# Fitting a minibinder to the strands and loops of TagF

A protein surface that mixes nonpolar side chains, proline-rich loops and an exposed strand edge poses a double chemical problem. A binder has to cover the nonpolar groups while replacing the hydrogen bonds that nearby polar groups made with water. Here that surface belonged to TagF, a type VI secretion system-associated protein from Comamonadaceae, and the binder was a 90-residue miniprotein.

Target sequence: MVKLPSRRVCWYGKLPARGDFVGRGLPPRWRSDWDGWLQRGLALAATALDGAALRERLCAFAPWRYLALPAPGEIWCGIVVPSHDRVGRAFPLTLAERLTEPVSPAESAERLASLLGAAAEGPEALEAAIAALPPRAGQEFQPAEAWPPQPASLWWPLAAAHDGIPRMAAWPPEPGLVLELLGIQADCATDHVIR

Starting binder sequence: MELTVKLEKIKTDDKKYDEYKGKMKIGKKKKDFLVLIYKGTPKSNFPMFIFLYAAYDFLSEDKELLKKKRKYKFTYPDGKTEEVEFKKKN

A model of the two together, with the target as the first chain:
């Protein structure tokens, strides 16, 4: 009998208990798009900051939440947080879940953020915490085919109240979004966009 | 019932973003909002982004409104309109 994992939360990045990149559940194209975006964004950031300053930002940036629409009818909610591997090499961790019902991205982000303590303990603890999450019920929404969307994403600071100002981006996002997530071009949490 | 959204571009000197003020309405429920959009974002993405904002962050407490098939009308700052239909997948 084929066993489909009951895991609904996927993840990718570096964790303190491992010596290299680890992840589970993200489709290969999704991971490729994510990695390519971060590679281009970090290269751009390196033109603005030296390596020590860039590492400091990677270790300490304020977390973000996002919605990703990589293809028609495919909606992911995710968070991205600072992380590192066993030897302290900094790289973001992302946790993401495909949405099967219309729920608030903030509520979805809180669900994902609840896993971060377990992630810090390692992949086995993270997977146990994912398995312990309440199942998510509901039905998928999708646009009618007469209005096919372009791939897109929507981003908020994780700590923002529901009235935080979202950023619209492509999917994969523009490299410059990495700089904003890291706070390089200004504080991206709240003060940068208030008018 | 129709969800309407109207955007007005706010003048800024930011090199990465255009800033928009939006008004959305469904029935008696209304909300004003701001959104930052990366310069060069295709206009074809705007209705999907506004749907995400409306359905997921504006209407999240009223799940009965989210369950219904509806047409949604989006008005760009230049006055052009675009209609989108969403439906529940069964």
């Amino acid at each position: 009998m084929v066993k489909l994992p009951s895991r609904r939360v996927c993840w990718y990045g570096k964790l303190p208990a491992r010596g290299d990149f680890v992840g589970r559940g993200l489709p290969p194209r999704w991971r490729s798009d994510w990695d390519g975006w971060l590679q281009r964004g970090l290269a751009l950031a390196a033109t603005a900051l030296d390596g020590a300053a860039l590492r400091e930002r990677l270790c300490a940036f304020a977390p973000w939440r996002y919605l990703a629409l990589p293809a028609p009818g495919e909606i992911w909610c995710g968070i991205v947080v600072p992380s590192h591997d066993r030897v302290g090499r900094a790289f973001p961790l992302t946790l993401a879940e495909r949405l099967t019902e219309p729920v608030s991205p903030a509520e979805s982000a809180e669900r994902l953020a609840s896993l971060l303590g377990a992630a810090a303990e390692g992949p086995e603890a993270l997977e146990a915490a994912i398995a312990a999450l309440p199942p998510r019920a509901g039905q998928e929404f999708q646009p009618a085919e007469a209005w096919p969307p372009q791939p897109a994403s929507l981003w908020w600071p994780l700590a923002a109240a529901h009235d935080g100002i979202p950023r619209m981006a492509a999917w994969p996002p523009e490299p410059g979004l990495v700089l904003e997530l890291l706070g390089i071009q200004a504080d991206c949490a709240t003060d940068h966009v208030i008018r | 019932m129709e969800l309407t959204v109207k955007l007005e571009k706010i003048k800024t000197d930011d090199k990465k973003y255009d800033e928009y003020k939006g008004k959305m309405k469904i029935g008696k429920k209304k909300k004003d909002f701001l959104v930052l959009i990366y310069k060069g974002t295709p206009k074809s993405n705007f209705p999907m982004f506004i749907f995400l904002y409306a359905a997921y962050d504006f209407l999240s407490e009223d799940k009965e409104l989210l369950k219904k098939k509806r047409k949604y009308k989006f008005t760009y700052p230049d006055g052009k309109t675009e209609e989108v239909e969403f439906k529940k997948k069964n």

All structures were computed rather than measured, as was every verdict on whether a swap strengthened, weakened or maintained binding.

In the starting model, the binder's third strand paired with the target backbone at P166 and M168. Its first helix lay across target L67, L69, I75 and W147. Each design below was made from, and compared with, the best one up to that point, called the reference.

## 1. K69->L

Swapping K69->L in a binder loop gave a better predicted binder. Neither lysine nor leucine kept a steady contact with TagF, so local contacts did not explain the gain. Elsewhere, binder F51 met target W147, and binder Y56 exchanged target P102 and V103 for R65 and W156, which suggested an indirect effect. This design became the reference.

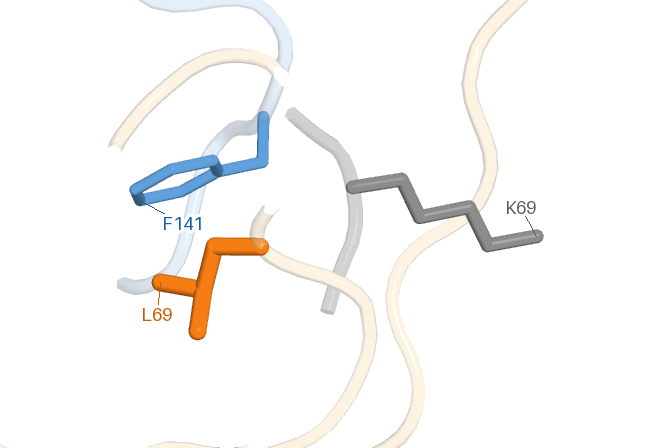
Binder K69->L near target F141, with the old binder laid onto the new pose, the old side chain in gray, the new one in orange and the target in blue. Only one of the repeated predictions is pictured each time, with dashes for its possible hydrogen bonds; only those that persist from model to model count as bonds in the text.

## 2. L52->W

With L52->W in the first helix, the design was a far poorer predicted binder. Leucine had rested against target L67, whereas the tryptophan variant could not be placed reliably on TagF. The rigid indole ring was probably too bulky for this nonpolar patch. Leucine stayed.

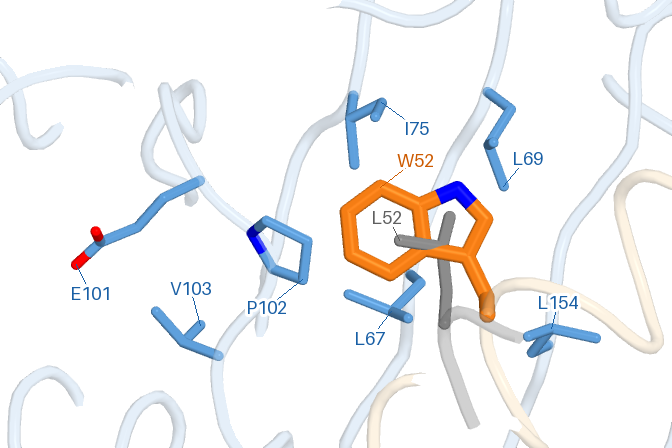
Binder L52->W among target L67, L69, I75 and L154.

## 3. I50->V

The swap I50->V, also in the first helix, left predicted binding about the same. Both side chains only grazed target M168, so the methyl group that distinguishes them apparently contributed little. The reference kept isoleucine.

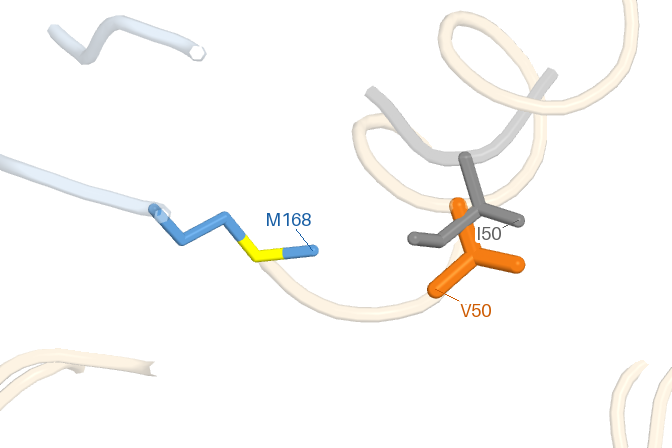
Binder I50->V beside target M168.

## 4. N45->F and P47->I

Together, N45->F and P47->I near the start of the first helix made a far poorer predicted binder. Binder N45 had touched target P149 and hydrogen-bonded to the backbone of Q150, while binder P47 had brushed target W147. No dependable complex emerged for the variant. Phenylalanine could not supply that hydrogen bond, and removing proline may have altered the start of the helix, but the effects could not be separated. Neither swap was kept.

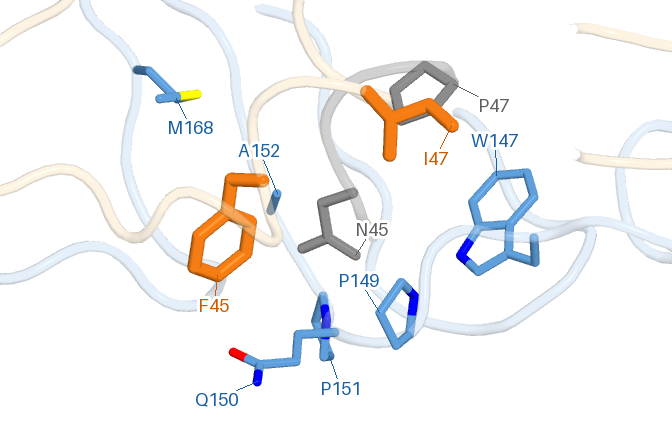
Binder N45->F and P47->I with target W147, P149 and Q150.

## 5. Y56->S and K63->Y

The design combining Y56->S in the first helix with K63->Y in the second was a far poorer predicted binder. Binder Y56 had nestled among target R65, L67, P105, A106, A109 and W156, whereas binder K63 had scarcely reached target E107. The variant's position on TagF was uncertain. Loss of the ring at position 56 seemed the likelier cause, although the pairing left this unproven. Both swaps were dropped.

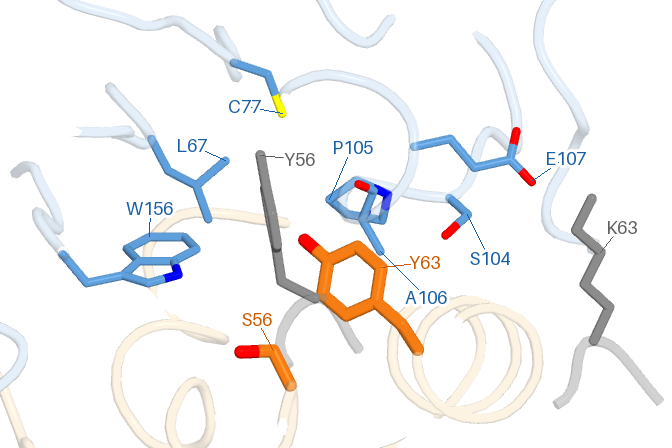
Binder Y56->S and K63->Y near target L67, P105, E107 and W156, with the variant laid onto the earlier design's pose.

## 6. L52->M

Making the swap L52->M produced a comparable predicted binder. Where leucine had met target L67, methionine lay against target L69, I75 and W147. A flexible nonpolar chain of similar volume seemed able to trade one set of hydrophobic neighbors for another. With no clear gain, the reference retained L52.

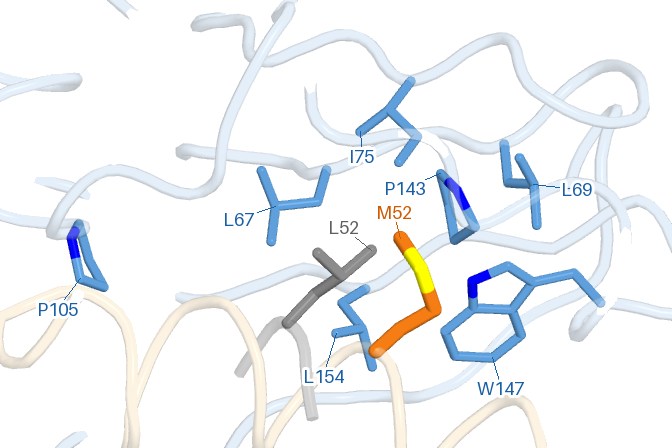
Binder L52->M with target L67, L69, I75 and W147.

## 7. L52->V

At the same helix position, L52->V yielded a far poorer predicted binder. Valine touched target L69 instead of L67, and the binder shifted. Binder Y56 gained target P102, but binder K16 lost its salt bridge to target E180, and binder F49 parted from target L69 and S153.

Valine is shorter than leucine, and its branched beta carbon suits a helix less well. Taken with tryptophan and methionine, it suggested that position 52 needed enough reach without excess bulk. Leucine again stayed.

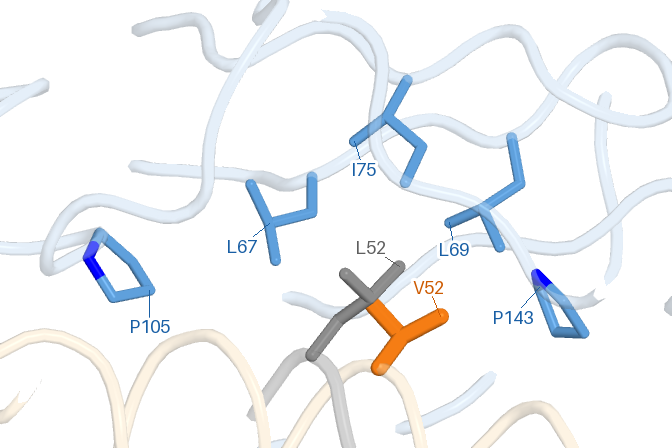
Binder L52->V near target L67, L69 and I75.

## 8. N45->D

The single swap N45->D resulted in a far poorer predicted binder. Asparagine had sat against target P149 and hydrogen-bonded to the Q150 backbone, but the aspartate variant had no trustworthy placement. Aspartate has nearly the same shape, yet it is charged and, like phenylalanine, lacks a side-chain hydrogen-bond donor. The amide therefore appeared important, and N45 was retained.

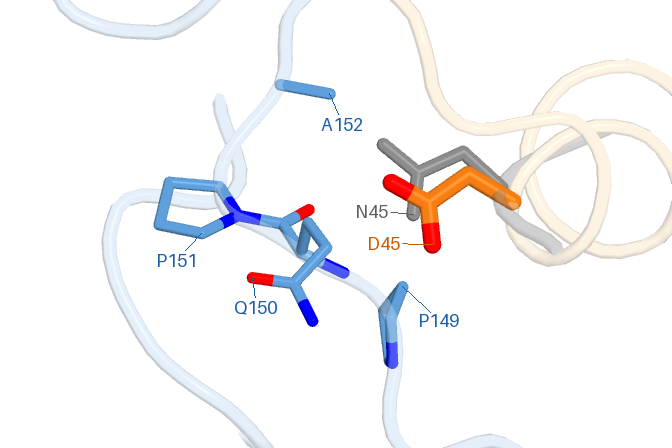
Binder N45->D beside target P149, Q150, P151 and A152, with the variant laid onto the earlier design's pose.

## 9. Y56->D

Introducing Y56->D into the first helix made the design a far poorer predicted binder. Tyrosine had covered a largely nonpolar patch that included target L67, P105 and W156, and with aspartate the complex could not be modelled convincingly. A short carboxylate probably covered little of that surface and was costly to remove from water. The swap was discarded.

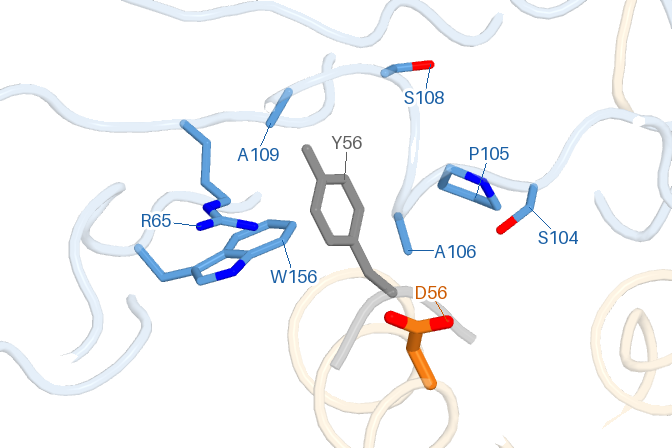
Binder Y56->D near target R65, P105, A106 and W156, with the variant laid onto the earlier design's pose.

## 10. Y56->E

The Y56->E design was a poorer predicted binder, though the loss was smaller than with aspartate. Glutamate still reached target R65, P105 and W156 and formed a salt bridge with R65, but it gave up L67, A106 and A109. Its extra length plausibly allowed partial compensation without replacing the broad face of the ring. The reference kept tyrosine.

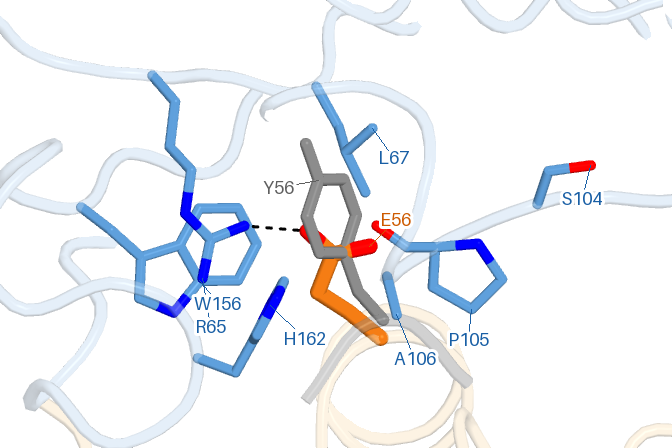
Binder Y56->E among target R65, L67, P105 and W156.

## 11. I37->V and M48->I

Pairing I37->V in the third strand with M48->I in the first helix produced a better predicted binder. Binder position 37 stayed against target M168, while position 48 kept target W147 and P149 but released L69. Binder Y56 also lost target R65 and W156.

These losses did not account for the improvement. The new side chains may have fitted with less strain, but neither swap could be credited alone. Both entered the reference, joining K69->L.

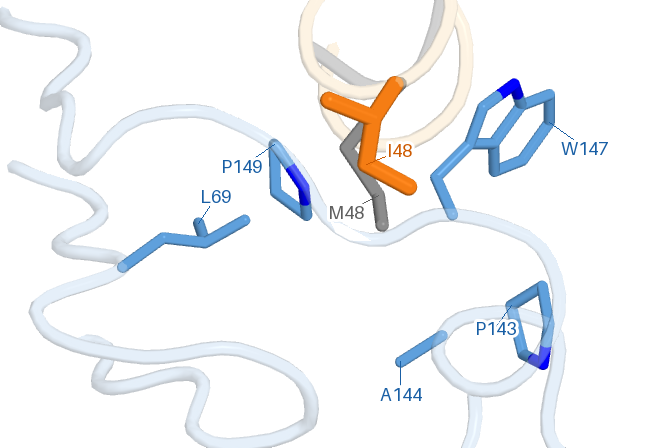
Binder M48->I with target L69, P143, W147 and P149.

## 12. L34->A and P47->L

Combining L34->A in the third strand with P47->L in the first helix gave a poorer predicted binder. Position 34 still touched target I165, and position 47 still touched target W147, but the binder moved. Its F51 gained target F141, while its P42 left target Q150 and its Y38 lost both packing with target L177 and a hydrogen bond to E180. Either swap might have caused the shift, and neither was carried forward.

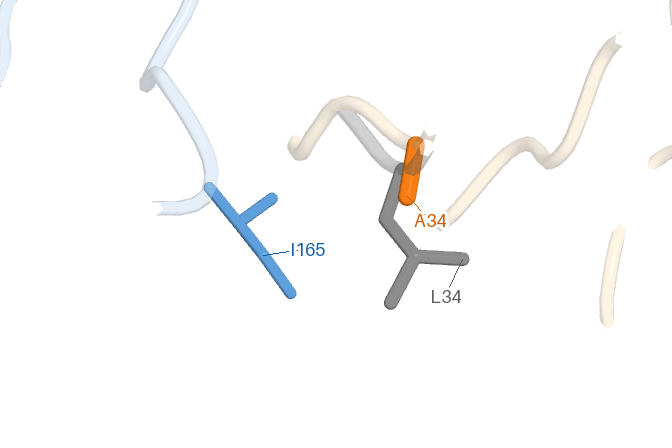
Binder L34->A beside target I165.

## 13. K87->Q

Predicted binding was essentially unchanged by K87->Q, in a loop near the binder's C terminus. Lysine had made only glancing contact with target F141, and glutamine found no lasting partner on TagF. A hydrogen bond appeared between binder Y17 and target R167 without evident benefit. The position seemed peripheral, and lysine remained.

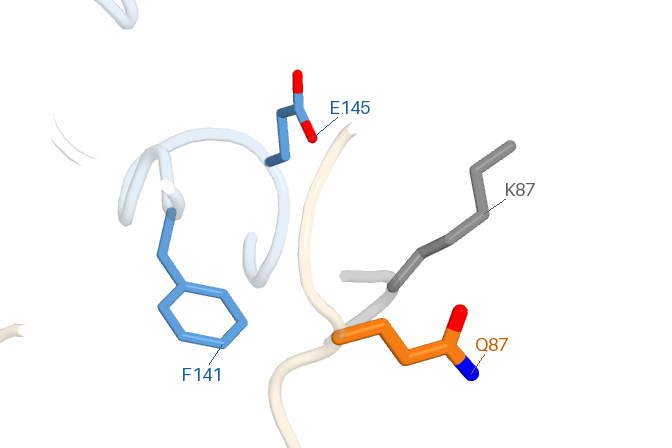
Binder K87->Q near target F141 and E145.

## 14. L36->Q

In the third strand, L36->Q led to a far poorer predicted binder. Glutamine preserved the backbone hydrogen bonds to target P166 and M168 and the contact with I165, but no longer leaned on R167. Binder Y38 lost its hydrogen bond to the target L177 backbone, and binder Y53 left target L154. Binder F51 moved from target P143 to F141, and binder I48 gained target P148.

Strand pairing alone thus seemed insufficient. Leucine probably matched target I165 and the aliphatic stem of R167 better than a polar amide could, and it was kept.

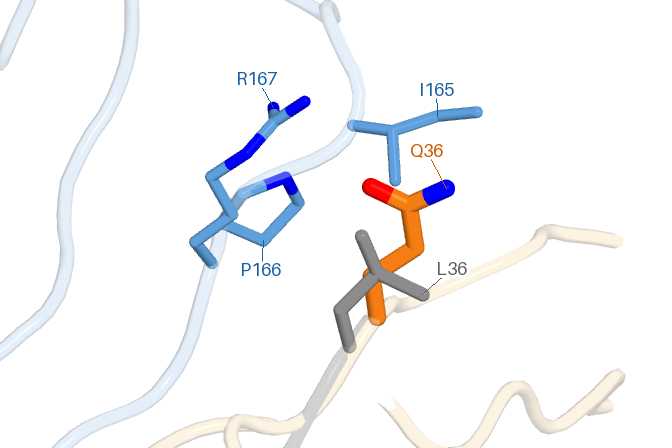
Binder L36->Q alongside target I165, P166 and R167.

## 15. F49->V

The first-helix swap F49->V made a better predicted binder. Phenylalanine had contacted target L67, L69, A152, S153, L154 and M168. Valine kept only L154 and M168 and added P148. Nearby, binder S44, N45 and I48 gained target P149, P148 and A146, respectively. Binder P47 and F51 lost target W147 and P143, respectively, and binder Y38 lost its hydrogen bond to target E180.

The smaller side chain may have let the helix and the target's proline-rich loop settle more closely together. The swap was carried forward.

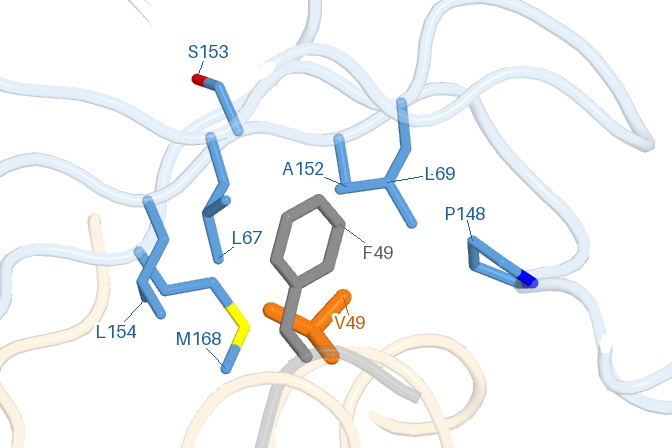
Binder F49->V among target L67, L69, P148, L154 and M168.

## The final design

Design 15 was the best overall. It carried I37->V, M48->I, F49->V and K69->L, had a confidently modelled interface, and was a far better predicted binder than the start.

Final binder sequence: MELTVKLEKIKTDDKKYDEYKGKMKIGKKKKDFLVLVYKGTPKSNFPIVIFLYAAYDFLSEDKELLKKLRKYKFTYPDGKTEEVEFKKKN

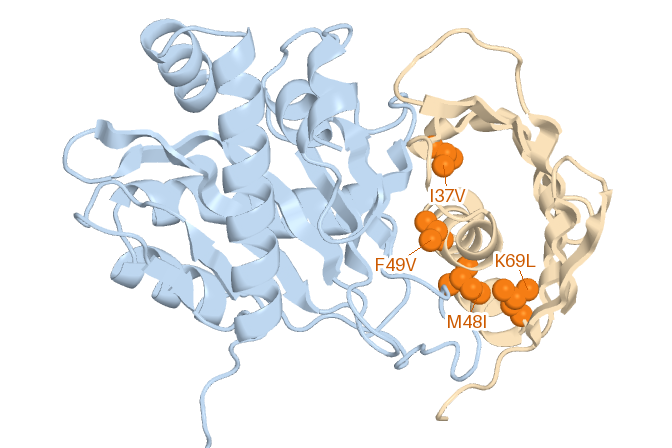
The whole final complex, with the target in pale blue, the binder in pale orange and the side chains that differ from the start as orange spheres.

## What TagF asked of a binder

The predictions favored a binder strand paired with the target backbone at P166 and M168, with nonpolar binder L36 covering target I165 and R167. Beside it, binder Y38 hydrogen-bonded to the target L177 backbone, and binder K16 and Y17 engaged target E180, although these binder positions were never varied.

Along the binder's first helix, they favored a neutral hydrogen-bond donor at position 45 for the target Q150 backbone, and compact valine over phenylalanine at 49. Position 52 did best with leucine or methionine facing the target patch of L67, L69 and I75, and position 56 with tyrosine against target L67 and P105. Binder V37 and I48 were supported only as a pair, and binder L69 helped without a steady contact. Binder positions 50 and 87 tolerated the mild swaps tried.

The binder changes to avoid, by these predictions, were glutamine at 36, aspartate at 45, tryptophan or valine at 52, and an acidic residue at 56. Replacing binder P47 was also suspect, though it was only tried alongside other swaps. Overall, the models favored nonpolar side chains sized to each position, flanked by hydrogen bonds to the target backbone.